The target is a DNA-binding transcriptional regulator of the ArsR family, from Actinomycetota.

Target sequence: MVNDPYRALAHPIRRGIVERLAGGSTTVGEATRDFDVSKPAITKHLKVLEEAGVVTRVVDGRTHRLELEMTKLAEPGEWIAAQRTRWERLFDVVGDYLDERKESR

Starting minibinder sequence: MDLEELRREHRRLMRKSDKLYDEVKEEGDPNDEALLPLLKKRKKNGKEYEEMIEVLMKVEENQ

Every structure and outcome here came from computer prediction, and none was measured in an experiment.

Val59→Tyr changed a residue near the end of the binder's second helix that nestled among the target's Ala22, Leu68, Met70 and Leu73. With this mutation, predicted affinity fell sharply, and the parent sequence, the best design so far, was kept. The variant could not be placed reliably on the target. A pocket that suited valine probably had no room for an aromatic ring.

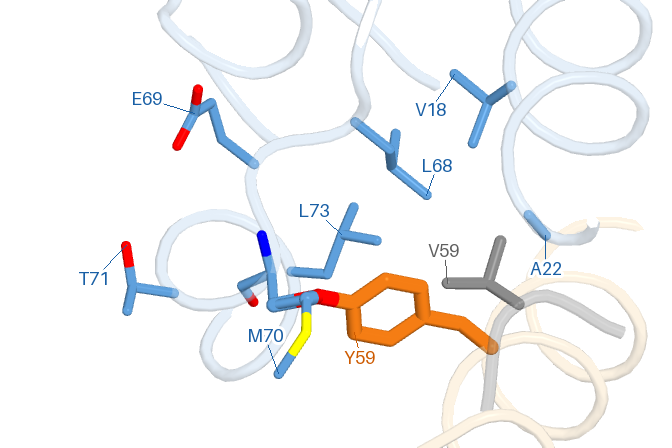
Val59→Tyr, with the old side chain in gray, the new one in orange and target residues, including Ala22, Leu68, Met70 and Leu73, in blue. Dashes in these pictures mark polar contacts in a single prediction; only those that persist from model to model count as bonds in the text.

Ile53→Phe + Val55→Tyr altered the same helix, where Ile53 lay against the target's Ile80 and Val55 against its Arg15 and Val18. One would expect this variant to bind far more weakly than the parent sequence, and it was dropped. No trustworthy complex emerged. Either ring may have crowded the target's helices.

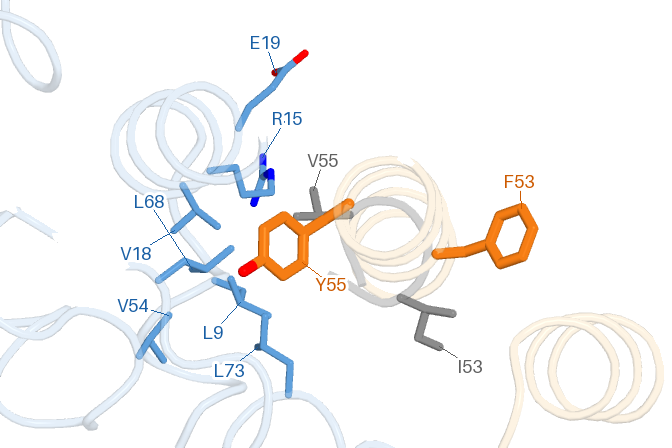
Ile53→Phe + Val55→Tyr, with target residues including Leu9, Arg15, Val18 and Glu19.

Leu35→Arg + Lys58→Glu replaced a leucine resting on the target's Tyr97 and a lysine that formed a salt bridge with its Glu19. The modeling suggested much looser binding, with no dependable arrangement of the two chains, so neither mutation was kept. Both were plausible causes: one put a charge into a hydrophobic contact, and the other set an acid opposite an acid.

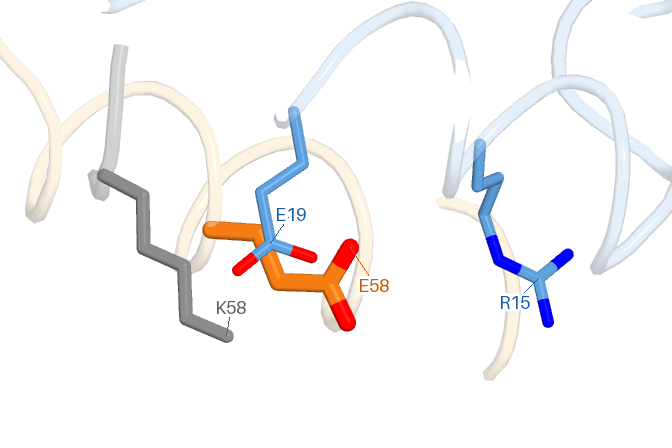
Lys58→Glu, with the target's Arg15 and Glu19.

Lys44→Arg concerned a second-helix residue that had no persistent contact with the target. Predicted binding held steady, and the parent sequence stayed. Arginine also remained out of contact, although the binder's Asp32 gained a hydrogen bond to the target's Tyr97. Exchanging positive side chains away from the interface presumably mattered little.

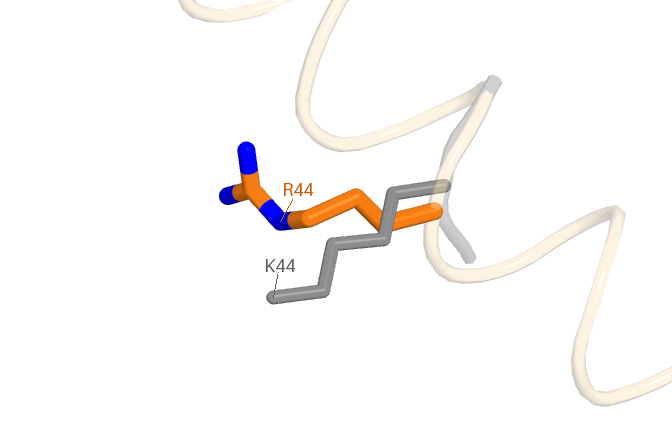
Lys44→Arg, with no target residue near enough to be drawn.

Glu23→Gln moved to the binder's first helix, where the glutamate leaned on the target's Leu98. Of the two designs, the variant was the better predicted binder, and it became the parent sequence. Glutamine kept that contact, and a neutral side chain may have been easier to shelter beside leucine. Other contacts shifted too: the binder's Lys16 formed a salt bridge with the target's Asp92, while backbone hydrogen bonds to the target's Tyr97 and Arg101 disappeared.

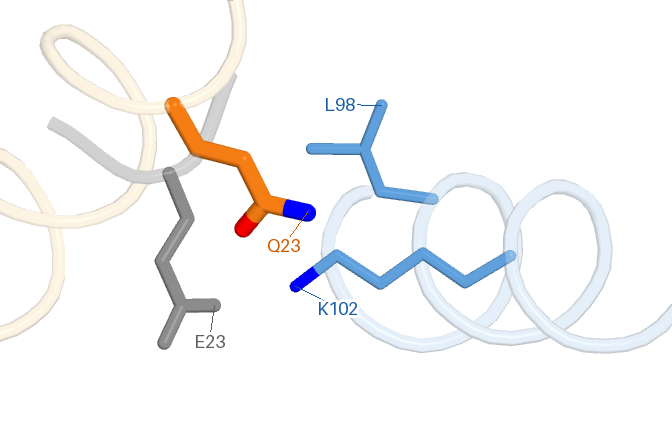
Glu23→Gln, with the target's Leu98 and Lys102.

Gln23→Phe revisited that contact with the target's Leu98. With phenylalanine there, computed affinity dropped steeply, and glutamine was retained. The model found no convincing way to dock the variant. Although phenylalanine is hydrophobic, its broad, rigid ring may not have fitted the space.

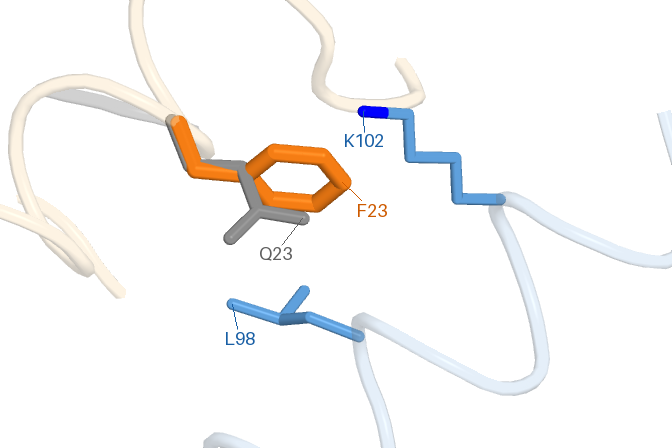
Gln23→Phe, with the target's Leu98 and Lys102.

Met52→Lys changed a second-helix residue that reached among the target's Tyr6, Leu9, Ala10 and Ile80. This variant was expected to bind much more weakly and was discarded. Its position on the target was uncertain. Lysine is long and flexible like methionine, but burying its charged tip in so nonpolar a site was probably costly.

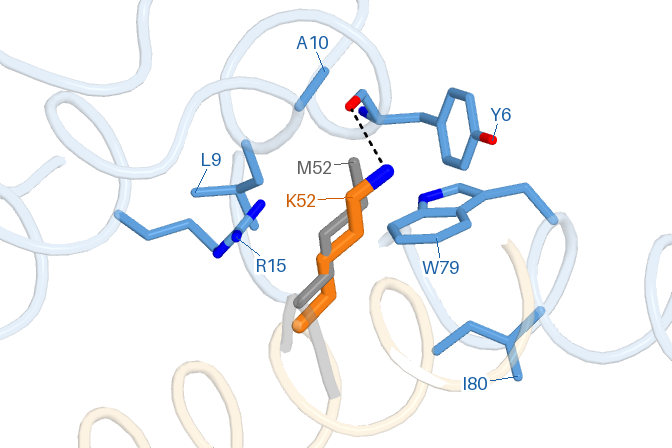
Met52→Lys, with target residues including Tyr6, Leu9, Ala10 and Ile80.

Gln23→Leu again replaced the glutamine beside the target's Leu98. The modeled complex suggested essentially unchanged binding, so glutamine stayed. Leucine preserved the contact, while the binder's Met14 lost touch with the target's Trp87. The position seemed to favor a neutral, medium-sized side chain, whether polar or not.

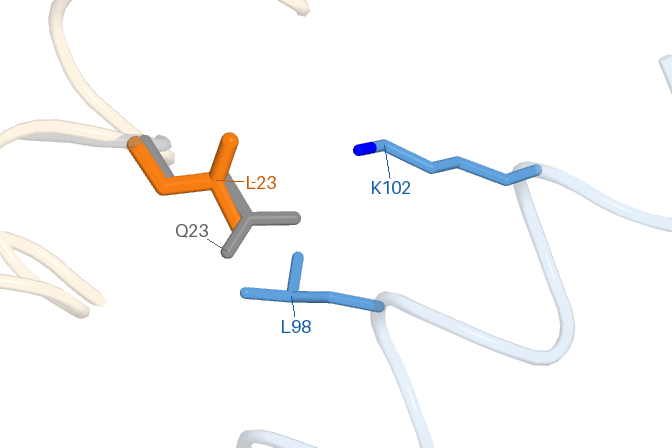
Gln23→Leu, with the target's Leu98 and Lys102.

Tyr49→Thr + Leu56→Gln involved two well-surrounded second-helix residues. Tyr49 met the target's Tyr6, Trp79, Ile80, Gln83 and Trp87, and Leu56 met its Leu9, Leu73 and Pro76. Predicted binding deteriorated, and the pair was set aside. Threonine hydrogen-bonded to Tyr6 and touched Trp79 but no longer reached the others, while glutamine lost Leu9. The new hydrogen bond apparently could not make up for the reduced hydrophobic packing.

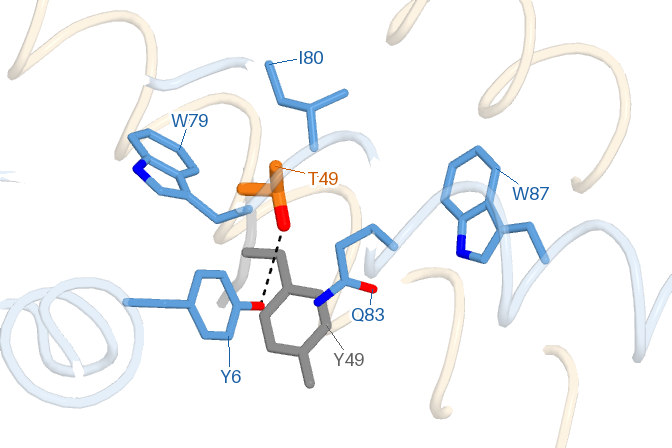
Tyr49→Thr, with the target's Tyr6, Trp79, Ile80, Gln83 and Trp87.

Tyr49→Met + Ile53→Arg replaced that same tyrosine and the nearby isoleucine, both of which touched the target's Ile80. The parent sequence was by far the better predicted binder and was kept. The variant yielded no reliable complex. Arginine's charge beside Ile80 was a likely problem, though losing the tyrosine ring may also have contributed.

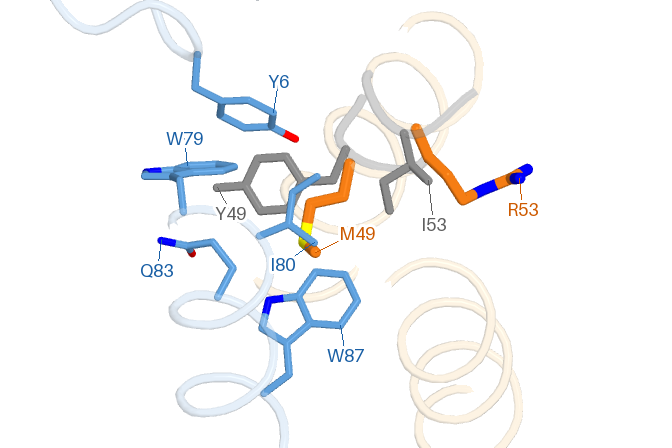
Tyr49→Met + Ile53→Arg, with the target's Tyr6, Trp79, Ile80, Gln83 and Trp87.

Glu9→Gln changed a first-helix residue that lay along the target's Arg84. With this mutation, predicted affinity rose, and the variant became the parent sequence. Glutamine stayed against Arg84 and added a hydrogen bond to it. Elsewhere, the binder's Arg12 no longer sat close to that same positive residue, and its Glu27 gained a salt bridge to the target's Lys102. These changes may explain why removing an acid beside an arginine could help.

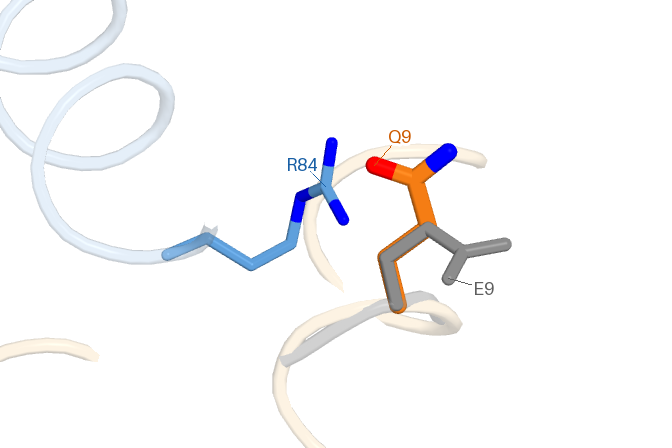
Glu9→Gln, with the target's Arg84.

Leu39→Phe + Ile53→Val altered second-helix contacts with the target's Phe91 and Ile80, respectively. One would expect weaker binding from this variant, and it was not carried forward. Both new residues kept their partners, but the binder's Met14, Leu20 and Asn62 lost contacts with the target's Trp87, Val94 and Gly23. Enlarging one side chain while shrinking another may have disturbed how the helices were seated.

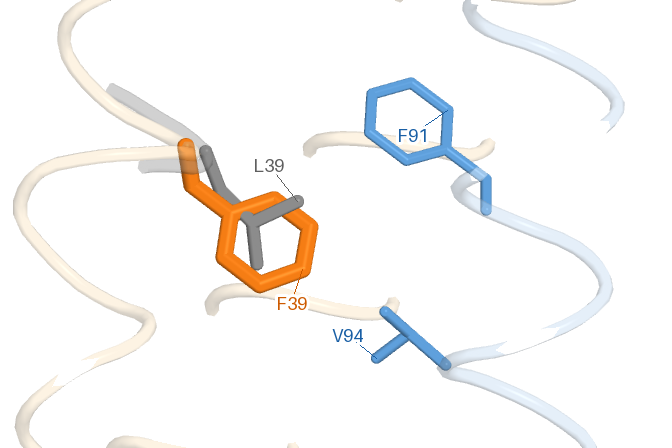
Leu39→Phe, with the target's Phe91 and Val94.

Glu27→Tyr replaced an acid at the end of the first helix that formed salt bridges with the target's Arg101 and Lys102. The modeled complex suggested far looser binding, and glutamate was retained. Tyrosine merely rested against Lys102, without reaching Arg101. The salt bridges were gone, but the ring's poor fit among these long, polar side chains may have been the greater problem.

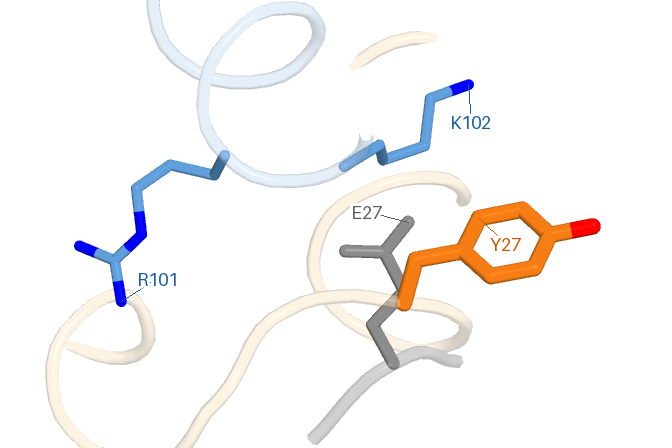
Glu27→Tyr, with the target's Arg101 and Lys102.

Tyr49→Met + Val59→Ile changed the binder's tyrosine next to the target's Trp79, Ile80, Gln83 and Trp87, and its valine next to the target's Ala22, Leu68 and Met70. Computed binding declined, so the parent sequence stood. Methionine lost Ile80. Isoleucine additionally reached the target's Val18 and Leu73, while the binder's Val55 lost Val18. Either the missing ring or crowding by isoleucine could have been responsible.

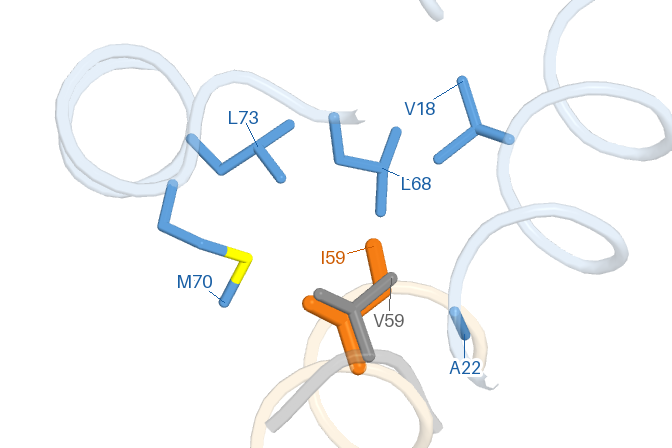
Val59→Ile, with the target's Val18, Ala22, Leu68, Met70 and Leu73.

Ser17→Asn + Asp32→Asn replaced a first-helix serine touching the target's Phe91 and a loop aspartate that hydrogen-bonded to its Tyr97 and paired with its Arg101. The variant was the better predicted binder and became the parent sequence. Asn17 reached both Trp87 and Phe91, whereas Asn32 made no lasting contact. The binder's His10 also met Trp87, and its Leu39 met the target's Leu90 and Val94. This packing may have outweighed the lost interactions, though neither mutation could be credited alone.

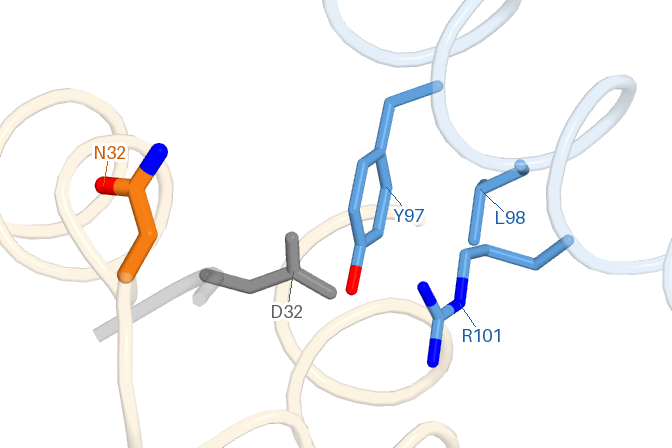
Asp32→Asn, with the target's Tyr97, Leu98 and Arg101.

Met52→Val + Asn62→Ala shortened two second-helix residues. Met52 touched the target's Tyr6, Leu9, Ala10 and Ile80, and Asn62 touched its Ala22 and Gly23. With both mutations, predicted affinity fell a long way, and the variant was dropped. Valine kept only Tyr6 and Leu9, alanine kept only Ala22, and the binder's Met1 and Leu6 slipped off the target's Gly77. The combination may have left the binder poorly seated, without revealing which mutation mattered more.

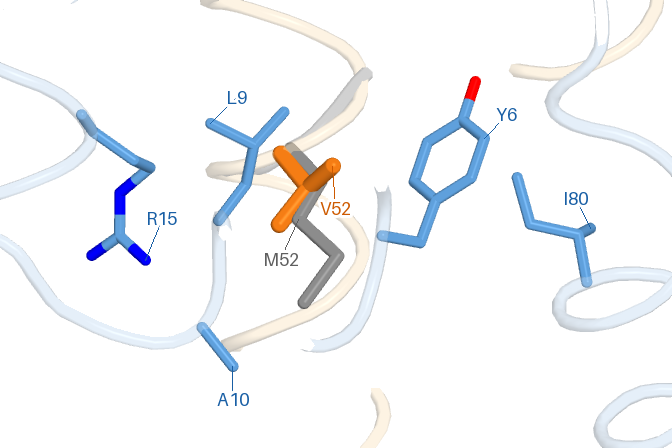
Met52→Val, with the target's Tyr6, Leu9, Ala10, Arg15 and Ile80.

Asp29→Glu + Leu38→Met changed a loop residue that formed a salt bridge with the target's Arg101 and a second-helix residue lying on its Leu90. This variant was expected to bind far more weakly, and the parent sequence remained. Yet both interactions survived, and Glu29 added a backbone hydrogen bond to the target's Tyr97. The contacts did not explain the result.

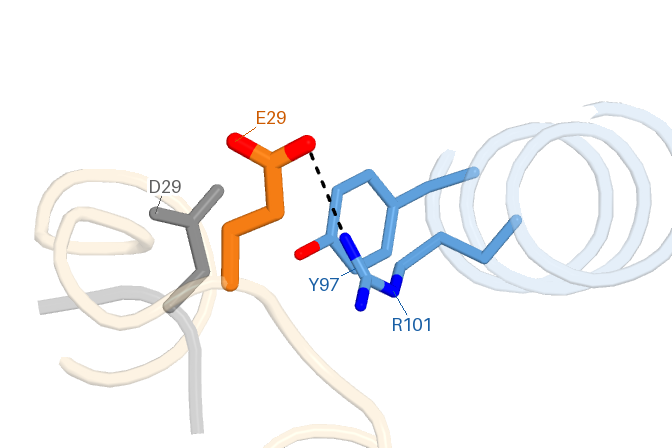
Asp29→Glu, with the target's Tyr97 and Arg101.

Lys16→Tyr + Met52→Val replaced a first-helix lysine against the target's Phe91 and, once more, the methionine among its Tyr6, Leu9, Ala10 and Ile80. The modeled complex suggested tighter binding, and the variant became the parent sequence. Tyr16 lay against Phe91, plausibly a better partner for that ring, and this time Val52 held Ile80 as well as Tyr6 and Leu9. The binder's Glu48 traded a salt bridge with the target's Arg15 for a hydrogen bond to Tyr6. Valine was therefore tolerable in this combination, which cast suspicion on Asn62→Ala in the earlier pair, although Tyr16 might instead have offset a cost of valine.

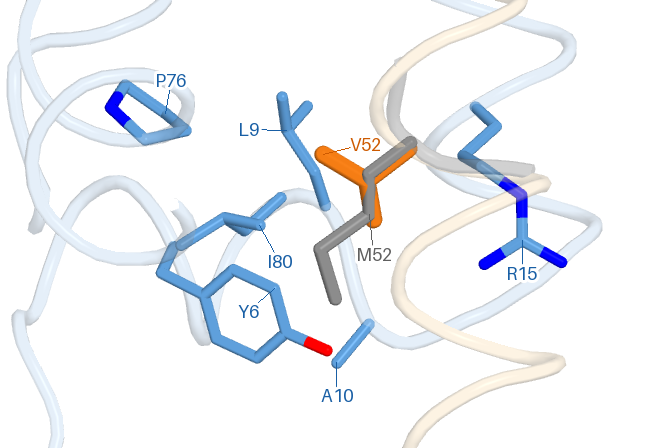
Met52→Val, with the target's Tyr6, Leu9, Ala10, Arg15, Pro76 and Ile80.

Glu27→Gln neutralized the first-helix acid, which by then formed salt bridges with the target's Arg101 and Arg105. Predicted binding stayed about the same, and glutamate was kept. Glutamine gave up the salt bridges but settled against the target's Tyr97, Leu98 and Arg101. Set beside the tyrosine variant, this suggested that shape mattered more than charge here.

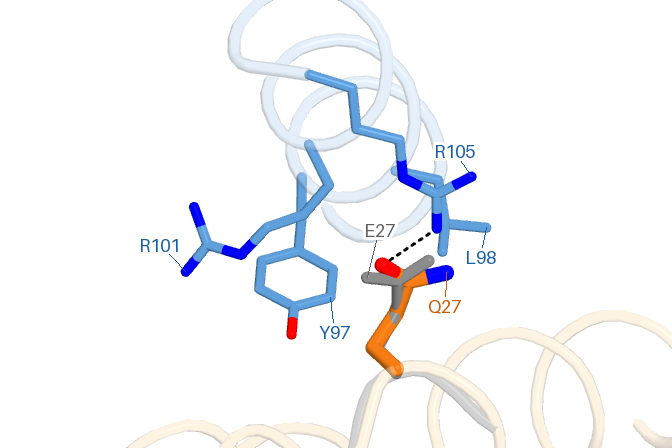
Glu27→Gln, with the target's Tyr97, Leu98, Arg101 and Arg105.

The best design carried Glu9→Gln + Lys16→Tyr + Ser17→Asn + Glu23→Gln + Asp32→Asn + Met52→Val. It was predicted to bind far better than the starting design, and its interface was modeled with confidence.

Final minibinder sequence: MDLEELRRQHRRLMRYNDKLYDQVKEEGDPNNEALLPLLKKRKKNGKEYEEVIEVLMKVEENQ

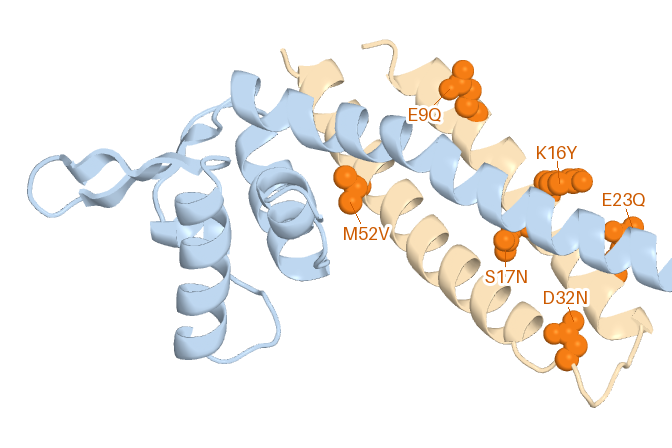
The whole final complex, with the target in pale blue, the binder in pale orange and the side chains that differ from the start as orange spheres.

The predictions favored a binder whose second helix laid closely fitting, mostly nonpolar side chains on the target. Binder Tyr49 covered the target's Trp79 and Ile80, methionine or valine at position 52 and Ile53 also met Ile80, Leu56 met Leu9 and Leu73, and compact Val55 and Val59 lay by Val18 and Ala22. Binder Lys58 complemented the target's Glu19, and Asn62 covered its Ala22 and Gly23.

Along the target's helix from Arg84 to Arg101, the predictions favored neutral partners: glutamine at binder position 9, Tyr16 with Asn17 by Phe91 and Trp87, and glutamine or leucine at position 23 by Leu98. Leucines at binder positions 35, 38 and 39 covered the target's Tyr97, Leu90 and Val94. Binder Asp29 and either glutamate or glutamine at position 27 suited its Arg101.

The predictions disfavored aromatic rings at binder positions 23, 27 and 59 and a charge at position 52. Less certainly, because the mutations came in pairs, they also argued against replacing Tyr49, shortening Asn62, placing rings at positions 39, 53 or 55, putting arginine at 35 or 53, reversing the charge at 58, or combining Asp29→Glu with Leu38→Met.